Mutating a 72-residue minibinder

The target is a type I restriction enzyme R protein N-terminal domain-containing protein from Desulfobacterales.

Target sequence: MADEHHYVFGETEDFLTGEVLTDTHDERYRQKIARILVEEKGYAKEDVRPRLDLMAQAGENRRQLMVDFAVSVDGKTAMIIRYAPGSLITRHRPCIAAARLLEPYQVPFVVVTNGEDAQVLDVKTGKVIAEGLDSIPDKAALEELAGDAAFDPIDDKRREMESRIIYTYEAVGACNCDIC

Starting binder sequence: QDPEEELKYFKEIIAILSELIDEFTDDLEEEYDDDDDEDKKEIKEFIKELKGYEKIYKEYEKKVEKIIKEKQ

Folding the sequences together gives this model.
Amino acid sequence: MADEHHYVFGETEDFLTGEVLTDTHDERYRQKIARILVEEKGYAKEDVRPRLDLMAQAGENRRQLMVDFAVSVDGKTAMIIRYAPGSLITRHRPCIAAARLLEPYQVPFVVVTNGEDAQVLDVKTGKVIAEGLDSIPDKAALEELAGDAAFDPIDDKRREMESRIIYTYEAVGACNCDIC
Amino acid sequence: QDPEEELKYFKEIIAILSELIDEFTDDLEEEYDDDDDEDKKEIKEFIKELKGYEKIYKEYEKKVEKIIKEKQ
Repeated sequence: MADEHHYVFGETEDFLTGEVLTDTHDERYRQKIARILVEEKGYAKEDVRPRLDLMAQAGENRRQLMVDFAVSVDGKTAMIIRYAPGSLITRHRPCIAAARLLEPYQVPFVVVTNGEDAQVLDVKTGKVIAEGLDSIPDKAALEELAGDAAFDPIDDKRREMESRIIYTYEAVGACNCDIC
Repeated sequence: QDPEEELKYFKEIIAILSELIDEFTDDLEEEYDDDDDEDKKEIKEFIKELKGYEKIYKEYEKKVEKIIKEKQ
């Protein structure tokens, strides 16, 4: 049986940064999303930061969550995007937590996507406000949304809670499904 | 793969979930007041979700224990 890594087609160049990346099916979706943001939705490359690592902690235990893109308008991060294959709904809560922890303020919007579909969530309410890749806000739409949004930071007690929530989802998601 | 290792892993996750459930439950009673109503609701919902995960992992634990016993 061929190794999945040997099917990975070598290297590719990150559209946003020019960095050399491993060319995988997942990376091709991330590059697709990056191109949508810049070429279709009107964001400048400097306002789309890729591959942000967020360390989640529960006591002495630590796990990492990667935020695939952070999108800025007017000098503030207004939206984060998490790509992963499969179901979108299981990613809502950990991505909301990431939006509350990534910056010194709350990022008001989250997009979860598997590269073919997407859901846009309002972090304040926890609710899906739009669906589909086409519904990812363009620059003008995000500026309007952010103008009405609260970026208020959360206190240390709440930050600790959000970190434990991310840790739990990442720990559970590491389950070996050989039995399943 | 190794059912003994899987059993150990499931027991560890169950222990983590149980500890987190206890910690969030204590926080709910000690760290939030009536002015924090939306936070309390969110914590209650998350505790319910953690208990759901705990139940699932306990089911996995039982499944693996059965596999181990069948090899004895």

However plausible they look, all structures and binding effects here are computed, not measured.

Suppose F46→W goes into the binder's second helix. What happens to binding? It is predicted to stay about the same. The starting design has no reliable placement on the target, while W46 is modelled against target K157, R158 and M161. The larger ring brings no clear advantage, so the starting design remains the parent sequence.

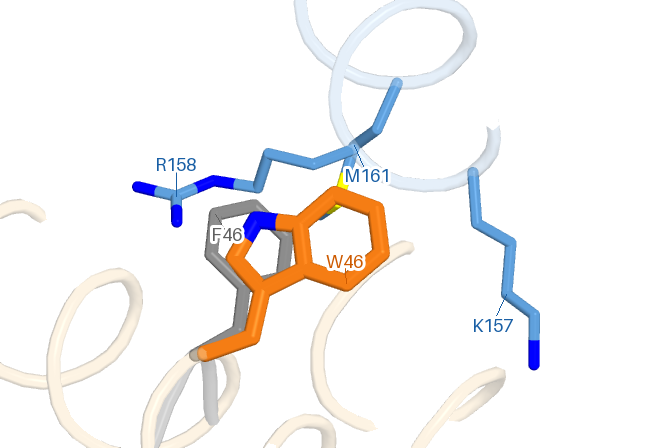
F46→W near target K157, R158 and M161, with the old binder overlaid on the new pose; close-ups show old side chains in gray, new in orange and target residues in blue. Throughout, dashed lines are the polar contacts of just the one model drawn; a bond that most other predictions lack is treated as absent in the text.

Would you keep or drop a design combining E6→R and E23→W in the first helix with Y53→W in the second? Keep it; predicted binding improves, and it becomes the parent sequence. The previously unplaced binder now has W23 against target E160, M161 and R164, W53 against T168, Y169 and V172, and R6 grazing I179. Broad tryptophan rings suit these partly nonpolar surfaces, but no single mutation can take the credit.

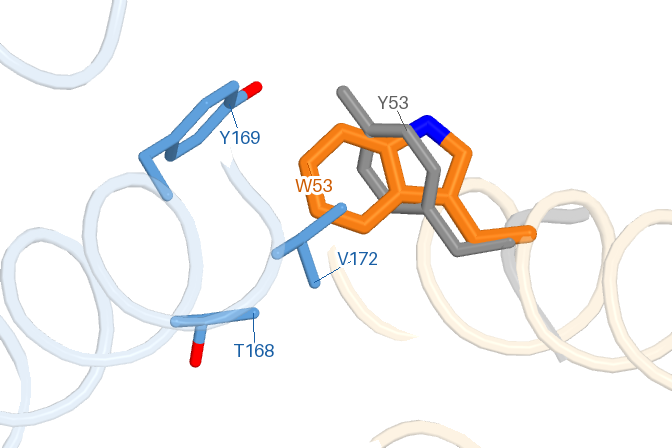
Y53→W with target T168, Y169 and V172.

What is the expected affinity change for L17→K in the first helix? A decrease. Leucine lightly touches target T168 and V172, and with lysine the binder has no dependable pose. A charge is probably hard to accommodate beside this largely nonpolar patch, so L17 stays.

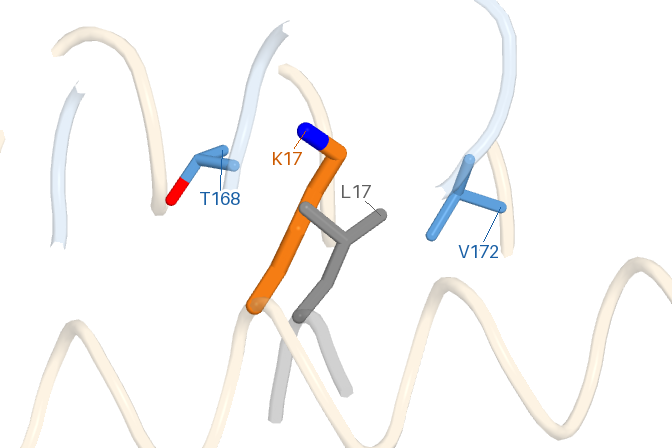
L17→K with target T168 and V172.

Does L20→R, also in the first helix, outperform the parent sequence? No, predicted binding is on par. Leucine rests on target R164 and T168, whereas arginine lies against Y167 and T168 and hydrogen-bonds to Y167. The binder shifts: its D27 forms a salt bridge with R164 and its E31 a backbone hydrogen bond with K157. Its W23 trades E160 for Y167, and its Y57 leaves V172. Gains and losses may cancel, and the mutation is not kept.

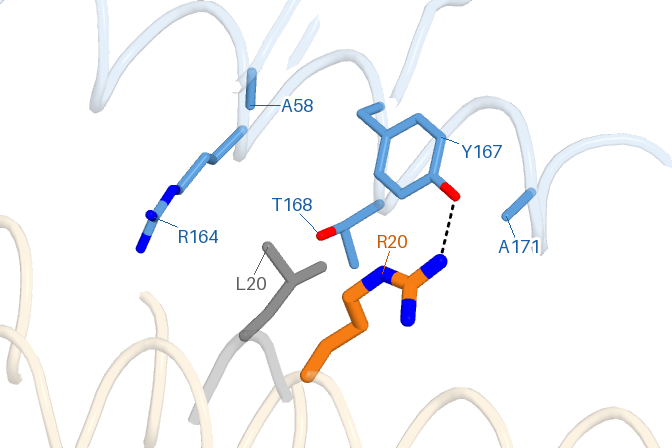
L20→R with target A58, R164, Y167, T168 and A171.

Does F24→V in the first helix weaken binding? Yes, it is predicted to. Phenylalanine sits against target M161, R164 and I165, and with valine no convincing pose remains. The shorter side chain probably cannot fill that space, and F24 is retained.

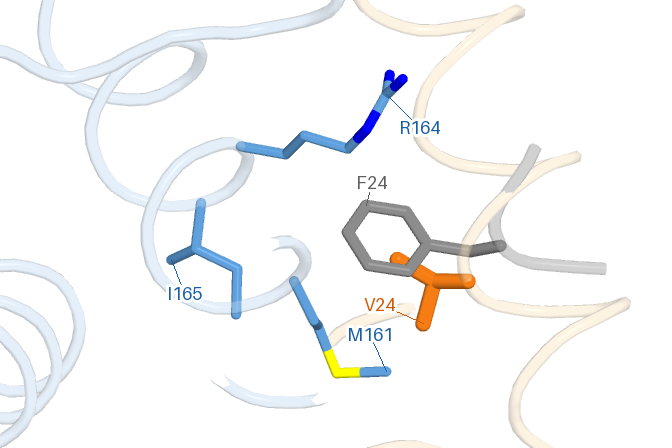
F24→V with target M161, R164 and I165.

Would R6→M and I13→A in the first helix, with D39→P in the second, be a step backward? No, the prediction is more like standing still. M6 sits more firmly on target I179 than arginine does. A13 keeps a light touch on V172 but loses A171, and P39 merely brushes R158, giving up aspartate's salt bridge. These effects may offset one another; none of the mutations carries forward.

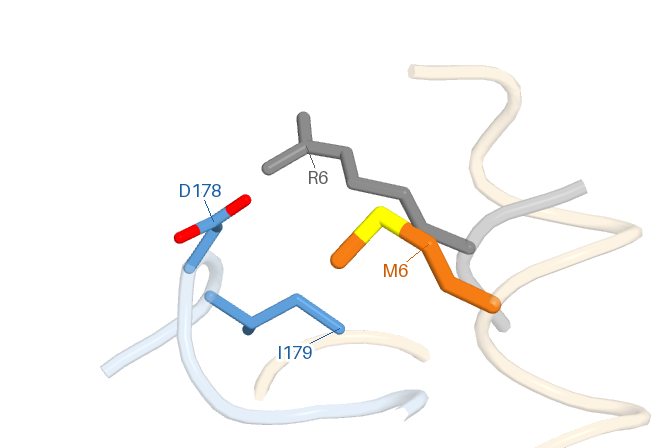
R6→M with target D178 and I179.

If Y60→F is made in the second helix, what happens to binding? It stays put in the prediction. Tyrosine leans on target C180, while phenylalanine, lacking the hydroxyl, finds no lasting partner. That contact seems to matter little, and the parent sequence stands.

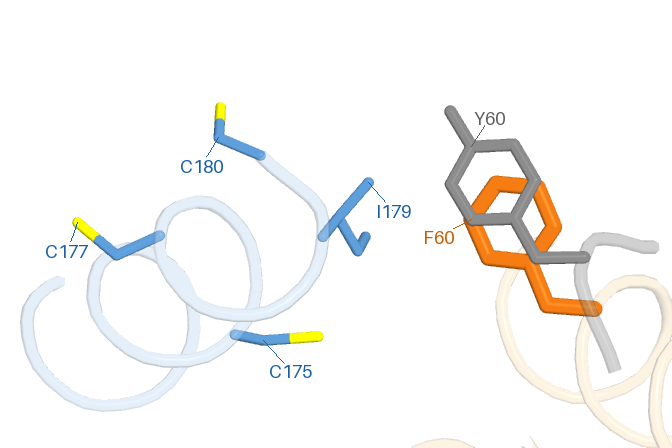
Y60→F with target C175, C177, I179 and C180.

Would you keep or drop Y60→R at the same position? Either way, predicted binding hardly shifts. Arginine exchanges the contact with target C180 for a hydrogen bond to the C177 backbone and a salt bridge with D178. Such bonds near the end of the target chain may be too exposed to add much. Y60 stays.

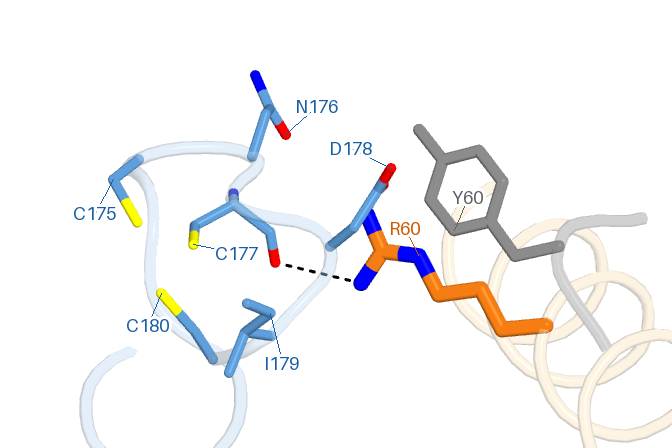
Y60→R with target C175, N176, C177, D178, I179 and C180.

What affinity change is expected from L20→E in the first helix? A large increase, making this the parent sequence. Where leucine rests on target R164 and T168, glutamate forms a salt bridge with R164, and binder I16 settles onto A171. Pairing opposite charges probably explains the gain, since arginine here only matches leucine.

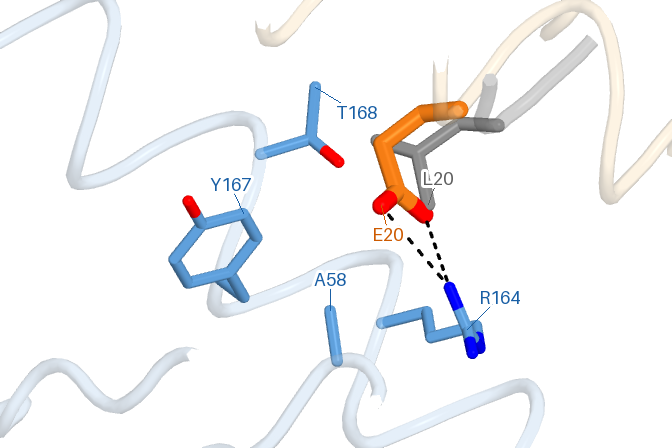
L20→E with target A58, R164, Y167 and T168.

Does a design with E20→R and E31→K in the first helix and L50→F in the second outperform the parent sequence? No, it is predicted to bind far worse and is dropped. In the parent sequence, E20 pairs with target R164, E31 grazes K157 and L50 rests on T168; the mutant has no reliable pose. Both charge reversals put positive side chains near positive target residues, and phenylalanine may crowd T168, but the effects cannot be separated.

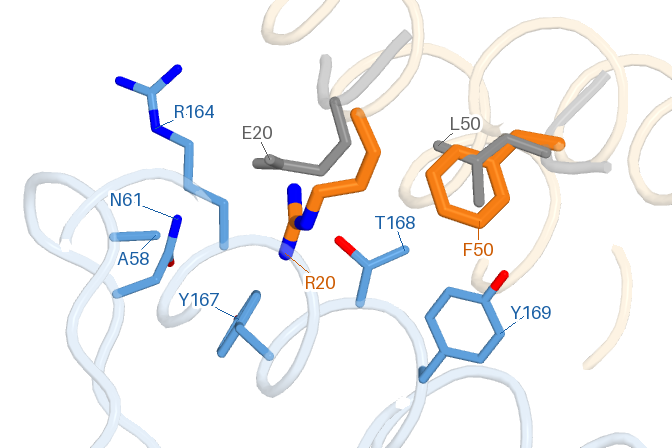
E20→R and L50→F with target A58, N61, R164, Y167, T168 and Y169.

Do Y9→V and E20→W in the first helix, with E49→L in the second, weaken binding? Yes, predicted binding falls sharply, and the design is discarded. Before the mutations, Y9 brushes target A174, E20 pairs with R164 and E49 hydrogen-bonds to Y169. Afterward the binder cannot be placed with any certainty. Losing the salt bridge is a plausible cause, though the other mutations may contribute.

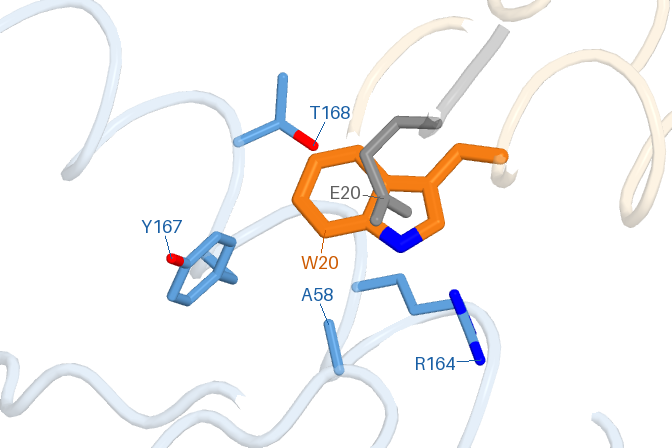
E20→W with target A58, R164, Y167 and T168.

Would W23→F in the first helix be a step backward? No, predicted binding holds level. Tryptophan covers target E160, M161 and R164, and phenylalanine only R164. Elsewhere, binder D27 gains packing with M161 and D39 with R158, while I16 leaves Y167. A smaller ring seems sufficient, perhaps because other residues compensate, but W23 stays.

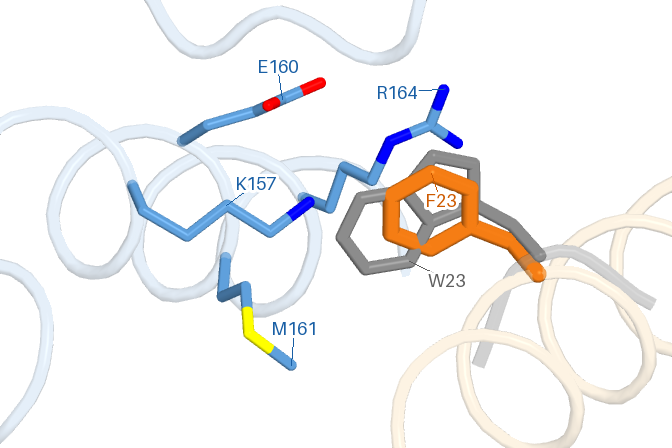
W23→F with target K157, E160, M161 and R164.

Suppose Y9→A is made in the first helix. What happens to binding? It is predicted to increase, and this becomes the parent sequence. Tyrosine only skims target A174, whereas alanine nestles against I179, as does neighboring binder F10. Removing the bulky ring may let this end of the helix meet I179 more closely, outweighing the contacts lost between binder I16 and target Y167 and between binder Y57 and target V172.

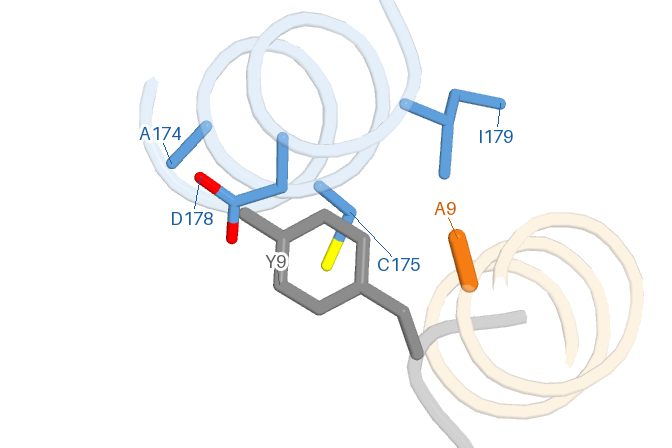
Y9→A with target A174, C175, D178 and I179.

Would you keep or drop Y60→K in the second helix? It makes little difference to predicted binding. In this background neither tyrosine nor lysine holds a lasting contact with the target, which fits the position's tolerance of phenylalanine and arginine. Y60 remains.

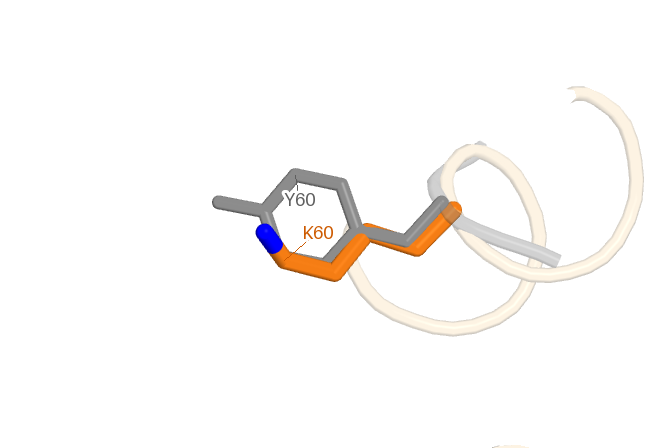
Y60→K, with no target residue close enough to draw.

What affinity change is expected from P3→L and I16→L in the first helix plus E49→V in the second? None to speak of. Position 3 stays clear of the target, position 16 moves from target A171 to Y167, and V49 loses the hydrogen bond to Y169. Binder I13, W23 and W53 pick up A171, K157 and T168 respectively, while E42 loses its salt bridge with R93. The exchange looks roughly even and is not adopted.

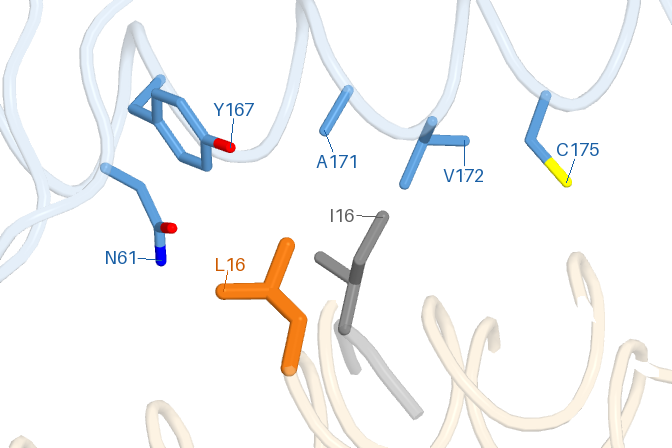
I16→L with target N61, Y167, A171, V172 and C175.

Does E49→V alone outperform the parent sequence? No, the two are predicted to bind comparably. Valine only grazes target Y169, while binder Q1 gains a hydrogen bond to the backbone of target C180. Glutamate's hydrogen bond to Y169 therefore appears dispensable, although E49 is retained.

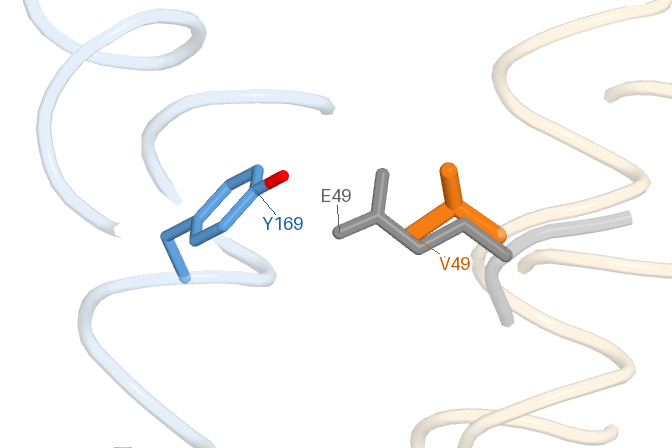
E49→V with target Y169.

Does D35→G, in the loop between the binder's helices, weaken binding? No, predicted binding looks unaffected. Neither residue makes a persistent target contact, and the loop seems to tolerate glycine's flexibility. The parent sequence is unchanged.

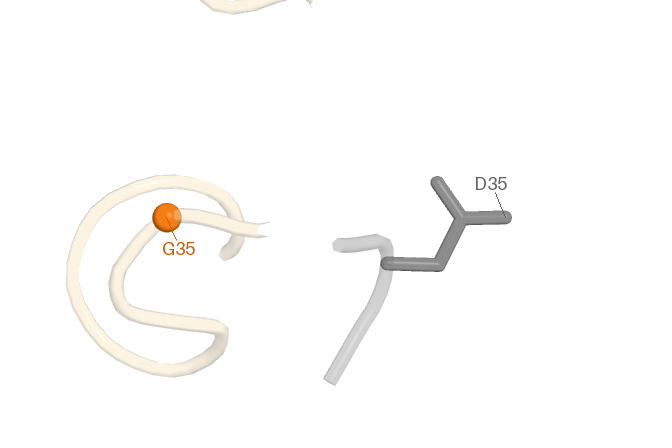
D35→G with the old binder overlaid on the new pose and no target residue close enough to draw.

Would E20→I in the first helix be a step backward? Yes, predicted binding is far worse, so E20 stays. Glutamate pairs with target R164 and lies against Y167, while isoleucine makes only glancing contact with A58, R164, Y167 and T168. Binder E42 also loses its salt bridge with target R100. This lone mutation supports the inference that the negative charge at position 20 matters.

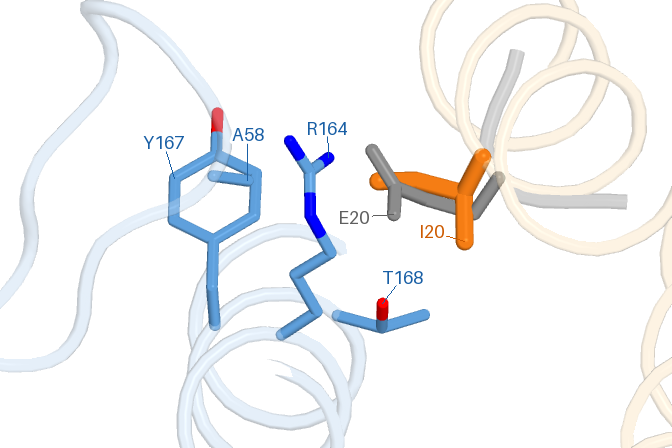
E20→I with target A58, R164, Y167 and T168.

Which design is best overall? The one carrying E6→R, Y9→A, L20→E, E23→W and Y53→W, which has a well-defined modelled interface and is predicted to bind far better than the start.

Final binder sequence: QDPEERLKAFKEIIAILSEEIDWFTDDLEEEYDDDDDEDKKEIKEFIKELKGWEKIYKEYEKKVEKIIKEKQ

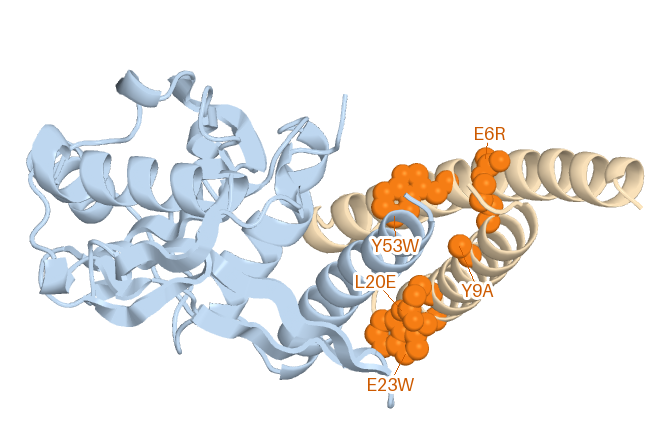
The final complex, with the target pale blue, the binder pale orange and side chains that differ from the start as orange spheres.

What does this target want from a binder? The predictions favor two helices laid along the target's helical stretch from K157 to I179, with acidic side chains facing its positive charges. The clearest preference is for binder E20 opposite target R164. Binder D27 also pairs with target K157, D39 with R158, and E42 with R93, R100 and R158, though none of these is tested alone.

The predictions also favor nonpolar coverage: a large ring at binder position 24 against target M161 and R164, leucine at 17 against V172, and a small residue at 9 that lets F10 reach I179. Tryptophan or phenylalanine serves at 23, while binder F46 and W53 cover the target's I165, T168, Y169 and V172. The mutations tried at 35, 49 and 60 make little difference when made alone. What the predictions advise against is shrinking F24 to valine, putting lysine at 17, or giving up the glutamate at 20.